The starting design was a 114-residue nanobody directed at a bacterial RelE/ParE family toxin from a type II toxin-antitoxin system.

Target: MRIVFRARALRHLREIEHHIDQDNPKAAARVIVRLESAINTLADHPFSAPAGTVRGTRQLTVSGSRYLVVYLVGDDEVTILAVLHAARHIRS

Starting nanobody: QVQLVESGGGLVQAEGSLRLSCLVSGDTISLYSAGWYRQAPGKQREFVARIFILGATDYADSVRGRFTISKDNSKKTLYLQMGSLQPEDTAVYYCRLLAGDSYWGQGTQVTVSS

Co-folded model of the target and the binder:
């Protein structure tokens, strides 16, 4: 399936990169590559993550990070809605 | 080890165009996100454009519609096509690669005369 990004999700990725980059550029690079690599797996495995808190969405917890990816599964595409910092110990 | 070399900068008249190139050399990199940043004299370096691993693009509002980021994987080259250039676009332009580490080029000067 094709991966498409909403503008908000692209802004979130840029903000995550900039936030970490201020203190640790290597960590920023690793986090961004890890996030995009996890998103890329949704092209082949769009239902691998549980349903999210918002109706119709799914939430992928990105292993080895504090982030989750909120997305929709359409007929021919997976739409990335947001990339959020997990602020709670319960990851949905 | 990865090195980034920018080229294509120079002096251009207002409303002109330039294409910047960033050659990626060194160890094999299969997954990367890349972008362009710029720094005018006396200012902080600012975001210009980004192309993500999956091909999505994002731009600063000041350049949206005028600049286009792209890459050619066969040539290991990142591009920034700059159109409708204005004196405010004058800066040193840097390419950046995110691929397990963060890499920066040495920069290329773009000067837009009125």
């Amino acid at each position: 399936m094709r991966i498409v990004f909403r503008a908000r999700a692209l802004r979130h990725l840029r903000e995550i990169e900039h936030h970490i980059d201020q203190d640790n550029p290597k960590a920023a690079a690793r986090v961004i590559v890890r996030l995009e690599s996890a998103i890329n797996t949704l092209a082949d495995h769009p239902f691998s993550a549980p349903a999210g808190t918002v109706r119709g969405t799914r939430q992928l917890t990105v292993s080895g990070s504090r982030y989750l990816v909120v997305y929709l599964v359409g007929d021919d595409e997976v739409t990335i809605l947001a990339v959020l910092h997990a602020a709670r110990h319960i990851r949905s | 080890q990865v090195q980034l070399v920018e080229s294509g900068g120079g002096l251009v008249q207002a409303e002109g165009s330039l294409r910047l190139s960033c050659l990626v050399s060194g160890d094999t990199i299969s997954l990367y996100s890349a972008g362009w940043y710029r720094q005018a004299p006396g200012k902080q370096r600012e975001f210009v454009a980004r192309i993500f691993i999956l091909g999505a693009t994002d731009y600063a509002d000041s350049v949206r519609g005028r600049f286009t980021i792209s890459k050619d994987n066969s040539k290991k080259t990142l591009y920034l096509q700059m159109g409708s250039l204005q004196p405010e676009d004058t800066a040193v332009y840097y390419c950046r690669l995110l691929a397990g580490d963060s890499y920066w080029g040495q920069g290329t000067q773009v000067t837009v005369s009125s």

Residues are numbered sequentially along each chain, not by an antibody scheme. Nothing was measured in the lab: structures and outcomes all came from computational prediction.

The nanobody sat mainly against the toxin's helices. In CDR2, F52, I53, L54 and A56 covered a largely hydrophobic patch including target F5, L10, L13, V33 and I39. Binder R50 formed a salt bridge with target E17, R96 with E17 and D21, and D58 with R14. CDR3 reached target P25, K26, A29 and I32. Each variant was compared with the template, meaning the best design so far.

## Variant 1

R50→L with R96→L was predicted to reduce affinity greatly relative to the starting template. These arginines, in CDR2 and CDR3, had paired with the target's acidic E17 and D21. Leucine offers no countercharge, which probably explains why no reliable pose emerged.

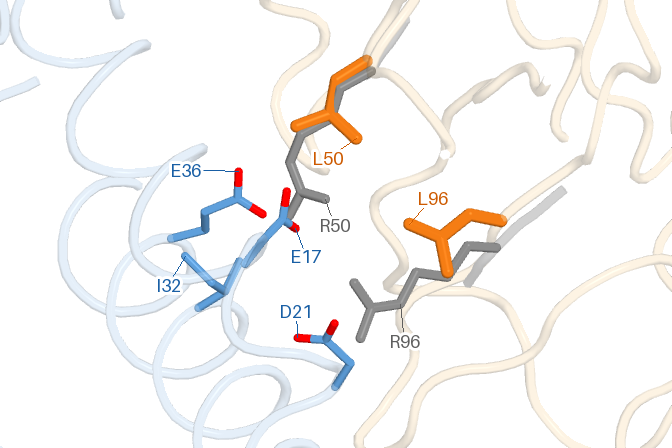
R50→L and R96→L near target E17 and D21, with old side chains gray, new ones orange and target residues blue. Here and below, any dashes link polar atoms that lie close in one sampled model; the description keeps to bonds found in a majority of the models.

## Variant 2

The F52→L, R96→L variant showed much poorer predicted binding. F52 had rested on target L10, L13 and E36. Shrinking it while removing R96's salt bridges left the placement uncertain, and either change could have been responsible.

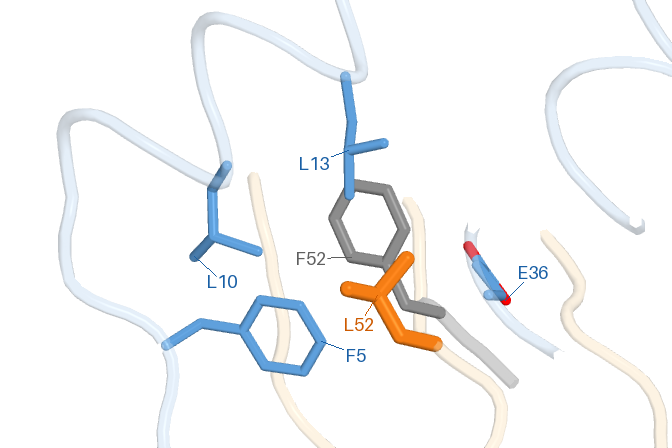
F52→L near target L10, L13 and E36.

## Variant 3

S33→A with F52→Y seemed to enhance affinity greatly in the model. Y52 kept phenylalanine's contacts and added target I32, while binder R50 gained packing against E17. CDR1 position 33 only grazed the target with either side chain. Fuller aromatic packing was a plausible cause, though neither change was tested alone. This became the template.

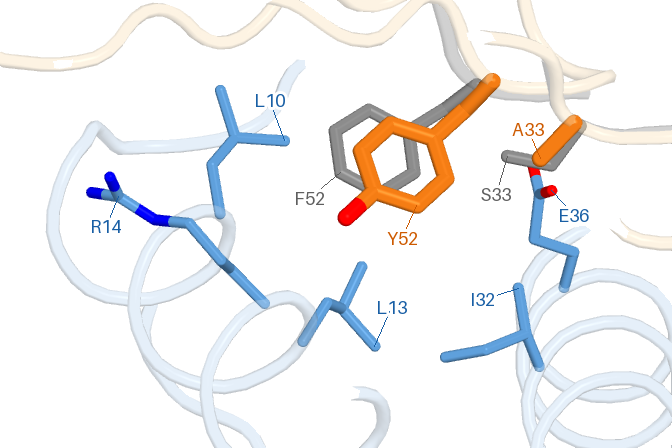
F52→Y and S33→A near target L10, L13, I32 and E36.

## Variant 4

With Y52→N and D58→W, predicted target engagement fell sharply. No dependable pose remained. Asparagine presumably could not cover the surface beneath Y52's ring, and bulky tryptophan could not reproduce D58's salt bridge with target R14.

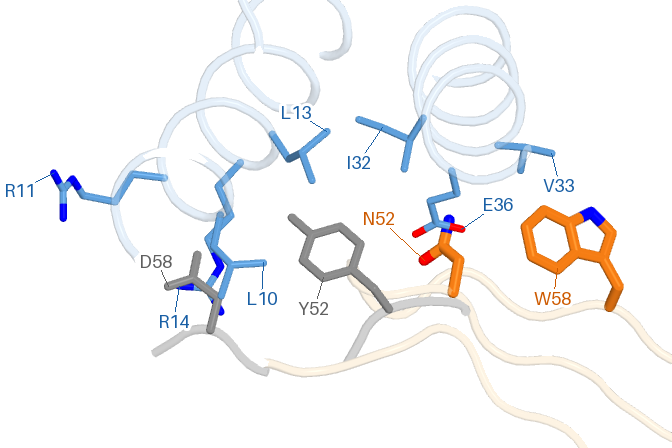
Y52→N and D58→W near target L10, R14 and I32.

## Variant 5

R50→L with Y59→W gave a predicted loss of affinity. L50 made no consistent contact where arginine had packed and paired with target E17. CDR2 position 59 merely brushed target R14 before and after, so the missing salt bridge was the likelier cause.

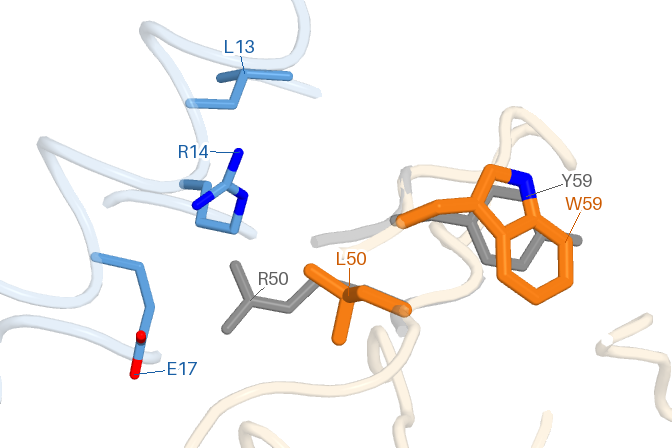
R50→L and Y59→W near target R14 and E17.

## Variant 6

In the G100→P, S102→A variant, modelled binding was stronger than in the template. Within CDR3, glycine had hardly touched target K26, whereas proline packed against R30 and may also have stiffened the loop. Position 102 stayed in marginal contact with target P25. Both changes were carried forward.

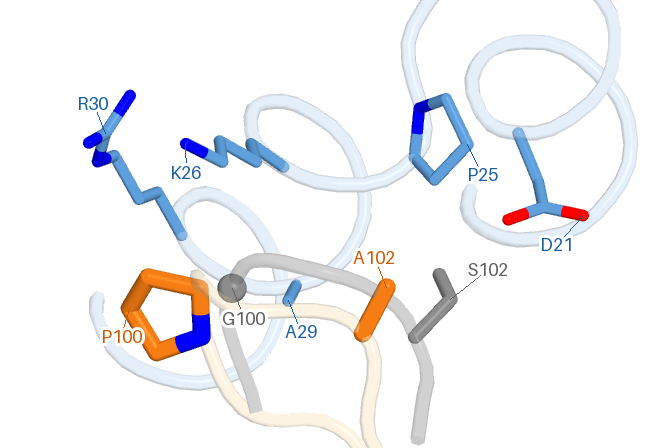
G100→P and S102→A near target P25, K26 and R30.

## Variant 7

Y32→E with Y52→H was predicted to reduce affinity greatly. CDR1's Y32 had packed on target V33, and glutamate let go of it. H52 hydrogen-bonded to target E36 but lost I32, while binder L54 lost its hold on E36 and D101 its salt bridge with K26. One new polar bond apparently could not repay these losses.

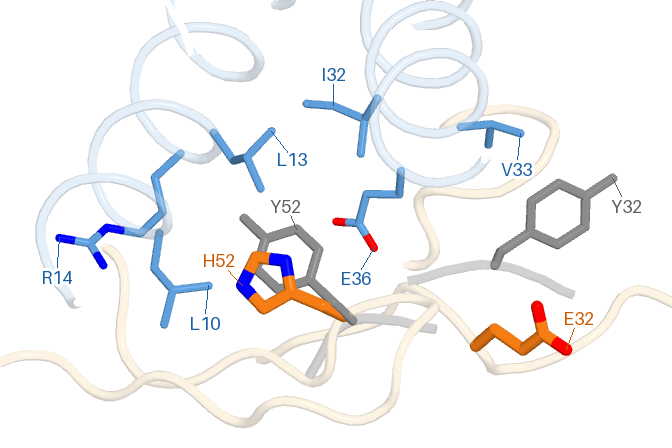
Y52→H and Y32→E near target I32, V33 and E36.

## Variant 8

The I53→A, P100→S variant showed better predicted binding. A53 gave up packing on target E36 but kept its backbone hydrogen bond there. S100 replaced packing on target R30 with a backbone hydrogen bond.

CDR3 also resettled: L98 traded target E17 for A29, D101 went from a salt bridge to packing with K26, and A102 packed on P25. The gain may have reflected this overall fit. This became the template.

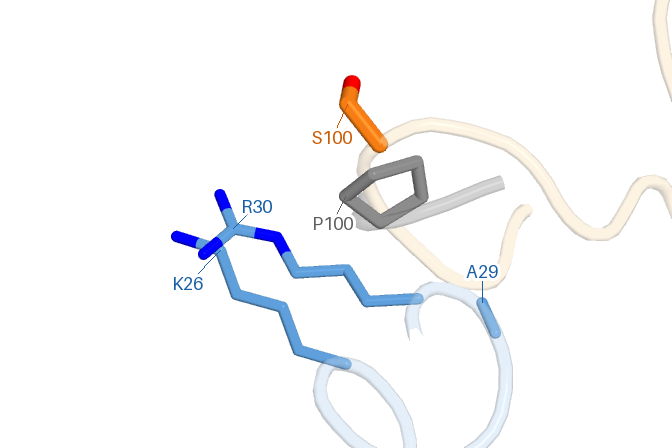
P100→S near target K26, A29 and R30.

## Variant 9

T57→E with L98→K seemed to diminish affinity severely in the model, leaving no convincing pose. CDR2's T57 had only skimmed target L10, but CDR3's L98 had packed on A29 and I32. Forcing a charge against those nonpolar residues was the likelier problem.

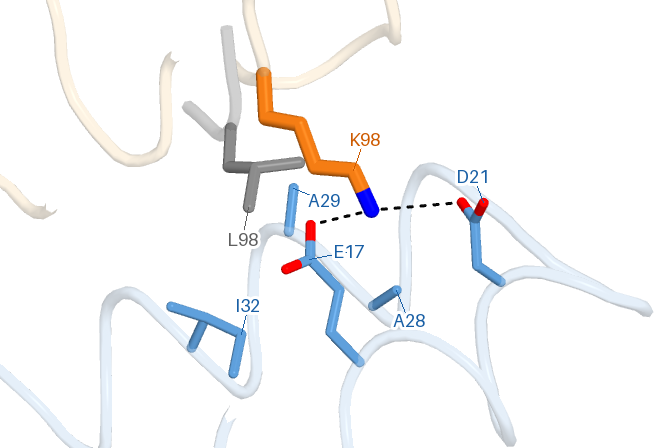
L98→K near target A29 and I32.

## Variant 10

Under A33→F and R96→Y, predicted engagement dropped steeply. The binder could not be placed reliably. Tyrosine lacked the charge for target E17 and D21, and phenylalanine may have crowded the space beside target I32 and E36 that alanine had scarcely touched.

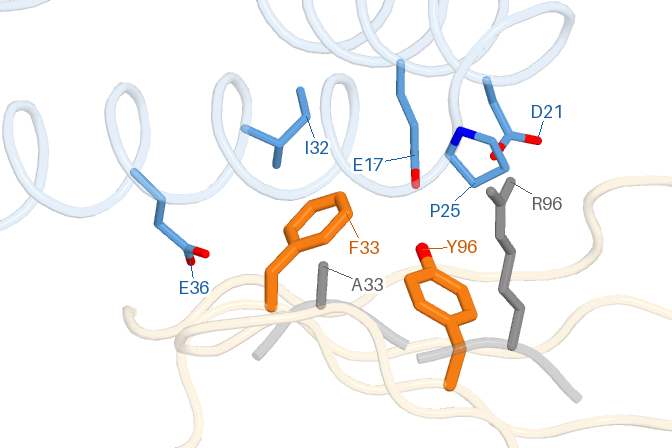
A33→F and R96→Y near target E17, D21, I32 and E36.

## Variant 11

T57→I with S100→F left predicted affinity about level. I57 stayed peripheral to target L10, and F100 kept the backbone hydrogen bond to R30, which needs no particular side chain. Binder Y59 gained a backbone hydrogen bond to target R14 without evident benefit. The template was retained.

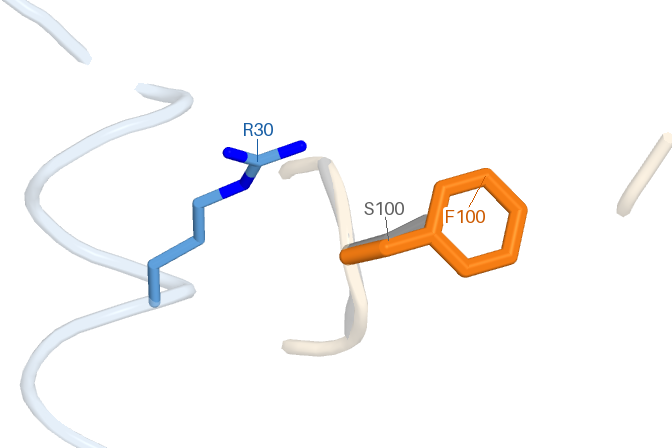
S100→F beside target R30.

## Variant 12

In the A33→L, Y52→R variant, modelled binding was far weaker than in the template. No trustworthy pose was found. Arginine probably suited target L10, L13 and I32 poorly compared with the aromatic ring, and leucine may have been too large for position 33.

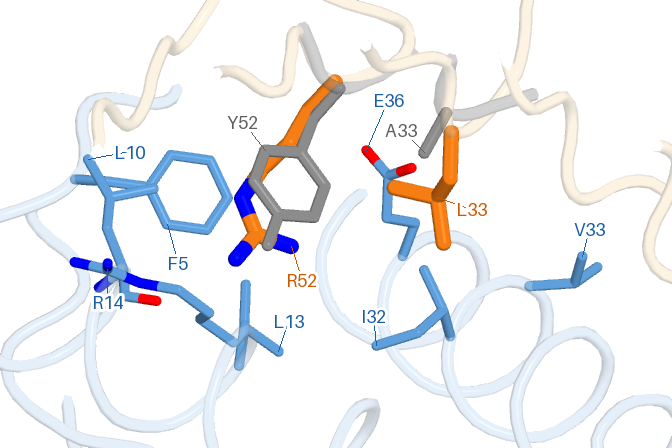
Y52→R and A33→L, laid onto the earlier design's pose, near target L10, L13, I32 and E36.

## Variant 13

A33→L with R96→E was predicted to reduce affinity greatly. The pose was again unresolved. Glutamate replaced the partner of target E17 and D21 with a like charge, so repulsion was a natural explanation, although crowding by L33 could not be excluded.

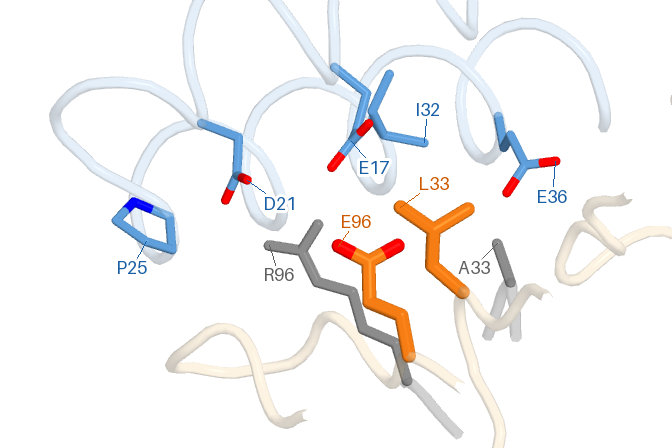
R96→E and A33→L near target E17, D21, I32 and E36.

## Variant 14

The A56→G, D58→L variant showed essentially unchanged predicted binding. G56 loosened the contact with target F5 and L10. L58 lost the salt bridge with R14 but packed on L10, R11 and R14, and binder Y52 gained a hydrogen bond to R14's backbone. These effects perhaps cancelled, so that salt bridge appeared replaceable. The template stayed.

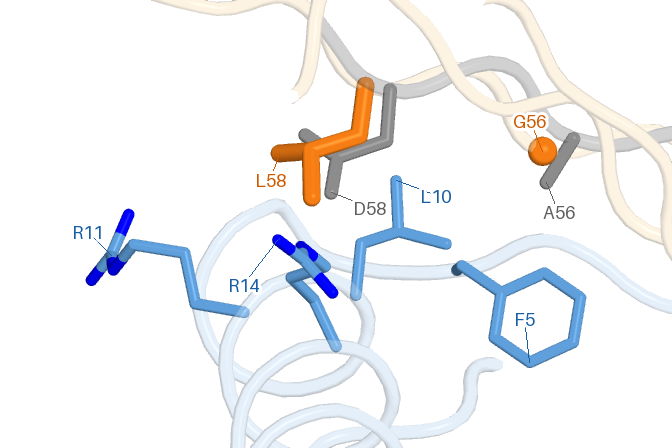
D58→L and A56→G near target F5, L10, R11 and R14.

## Variant 15

L54→N with T57→R seemed to diminish affinity in the model. L54 had packed on target F5, E36, I39 and N40, with a backbone hydrogen bond to E36. Polar N54 made only glancing contacts, and binder Y52 lost target I32. R57 remained peripheral, pointing to position 54 as the probable cause.

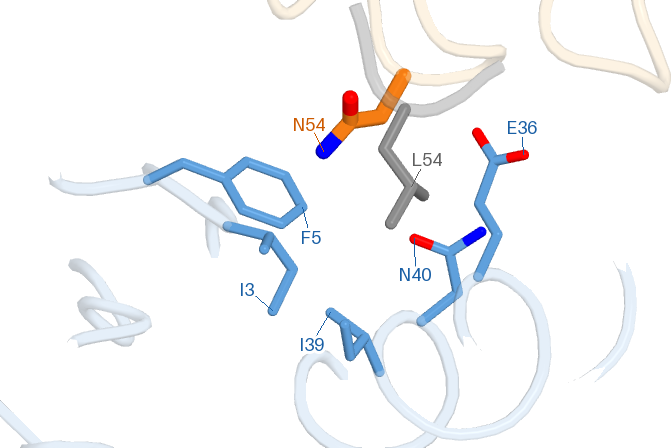
L54→N near target F5, E36, I39 and N40.

## Variant 16

With Y32→H and Y52→G, predicted engagement was greatly reduced. H32 only brushed target V33, G52 left L10, L13 and I32 uncovered, and binder L54 lost its grip on E36. Added packing by binder A53 and L98 apparently could not replace the tyrosines.

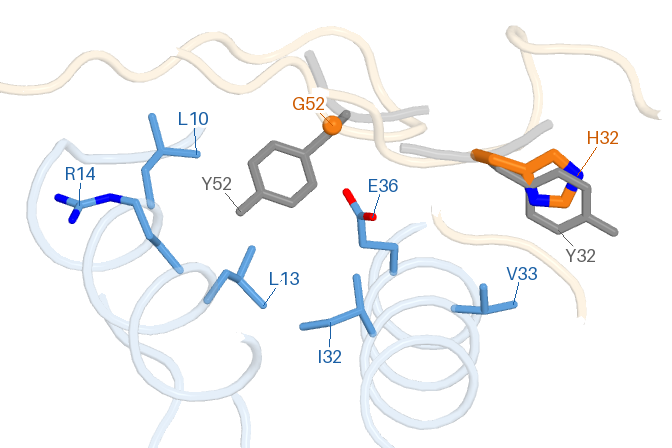
Y52→G and Y32→H near target L10, L13, I32 and V33.

## Variant 17

T57→D with A102→F brought a predicted affinity loss. D57 stayed marginal, and F102 packed on target P25 as alanine had. However, binder S100 lost its hydrogen bond to target R30, and D101 its packing on K26. The larger ring may have displaced CDR3, though the added negative charge could also have mattered.

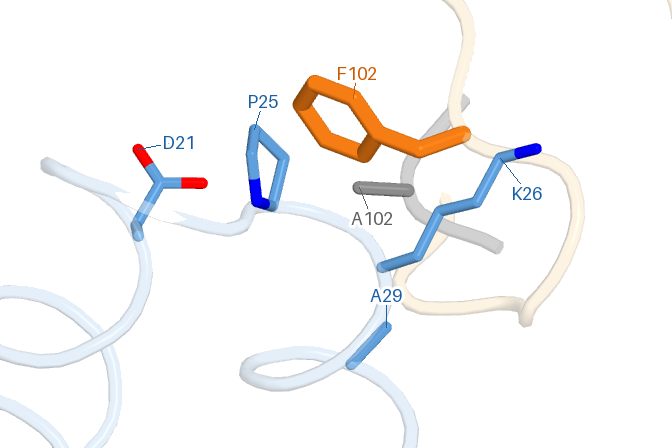
A102→F near target P25 and K26.

## The resulting design

Variant 8 was the best overall, carrying S33→A, F52→Y, I53→A, G100→S and S102→A. Its interface was modelled with confidence, and its predicted binding was far better than the start's.

Final nanobody: QVQLVESGGGLVQAEGSLRLSCLVSGDTISLYAAGWYRQAPGKQREFVARIYALGATDYADSVRGRFTISKDNSKKTLYLQMGSLQPEDTAVYYCRLLASDAYWGQGTQVTVSS

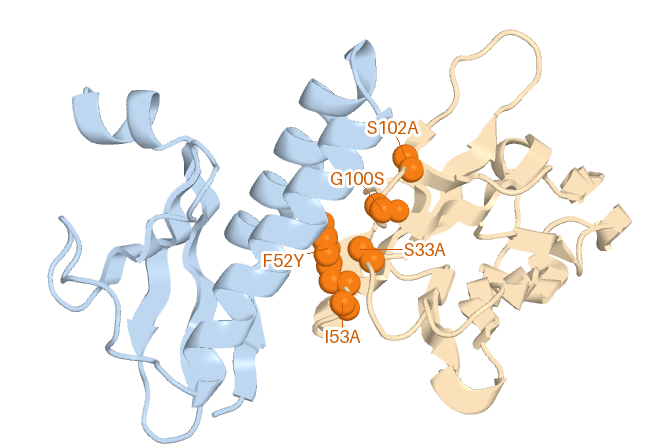
The final complex, with the target pale blue, the binder pale orange and side chains that differ from the start as orange spheres.

## What this target wants

Because changes came in pairs, preferences at single positions remain inferences. The predictions favored a hydrophobic core: tyrosine at binder position 52 over target L10, L13 and I32, leucine at 54 against F5 and I39, leucine at 98 on A29 and I32, and tyrosine at 32 on V33. Beside it, they favored arginines at 50 and 96 facing the target's acidic E17 and D21.

Small residues suited binder positions 33, 53 and 102. Positions 53 and 100 contributed backbone hydrogen bonds to target E36 and R30, and 100 accepted serine or phenylalanine. Position 58 accommodated aspartate or, alongside G56, leucine.

The predictions argued against removing either arginine's positive charge, replacing core residues with small, charged or more polar ones, and adding bulk at 33 or 102.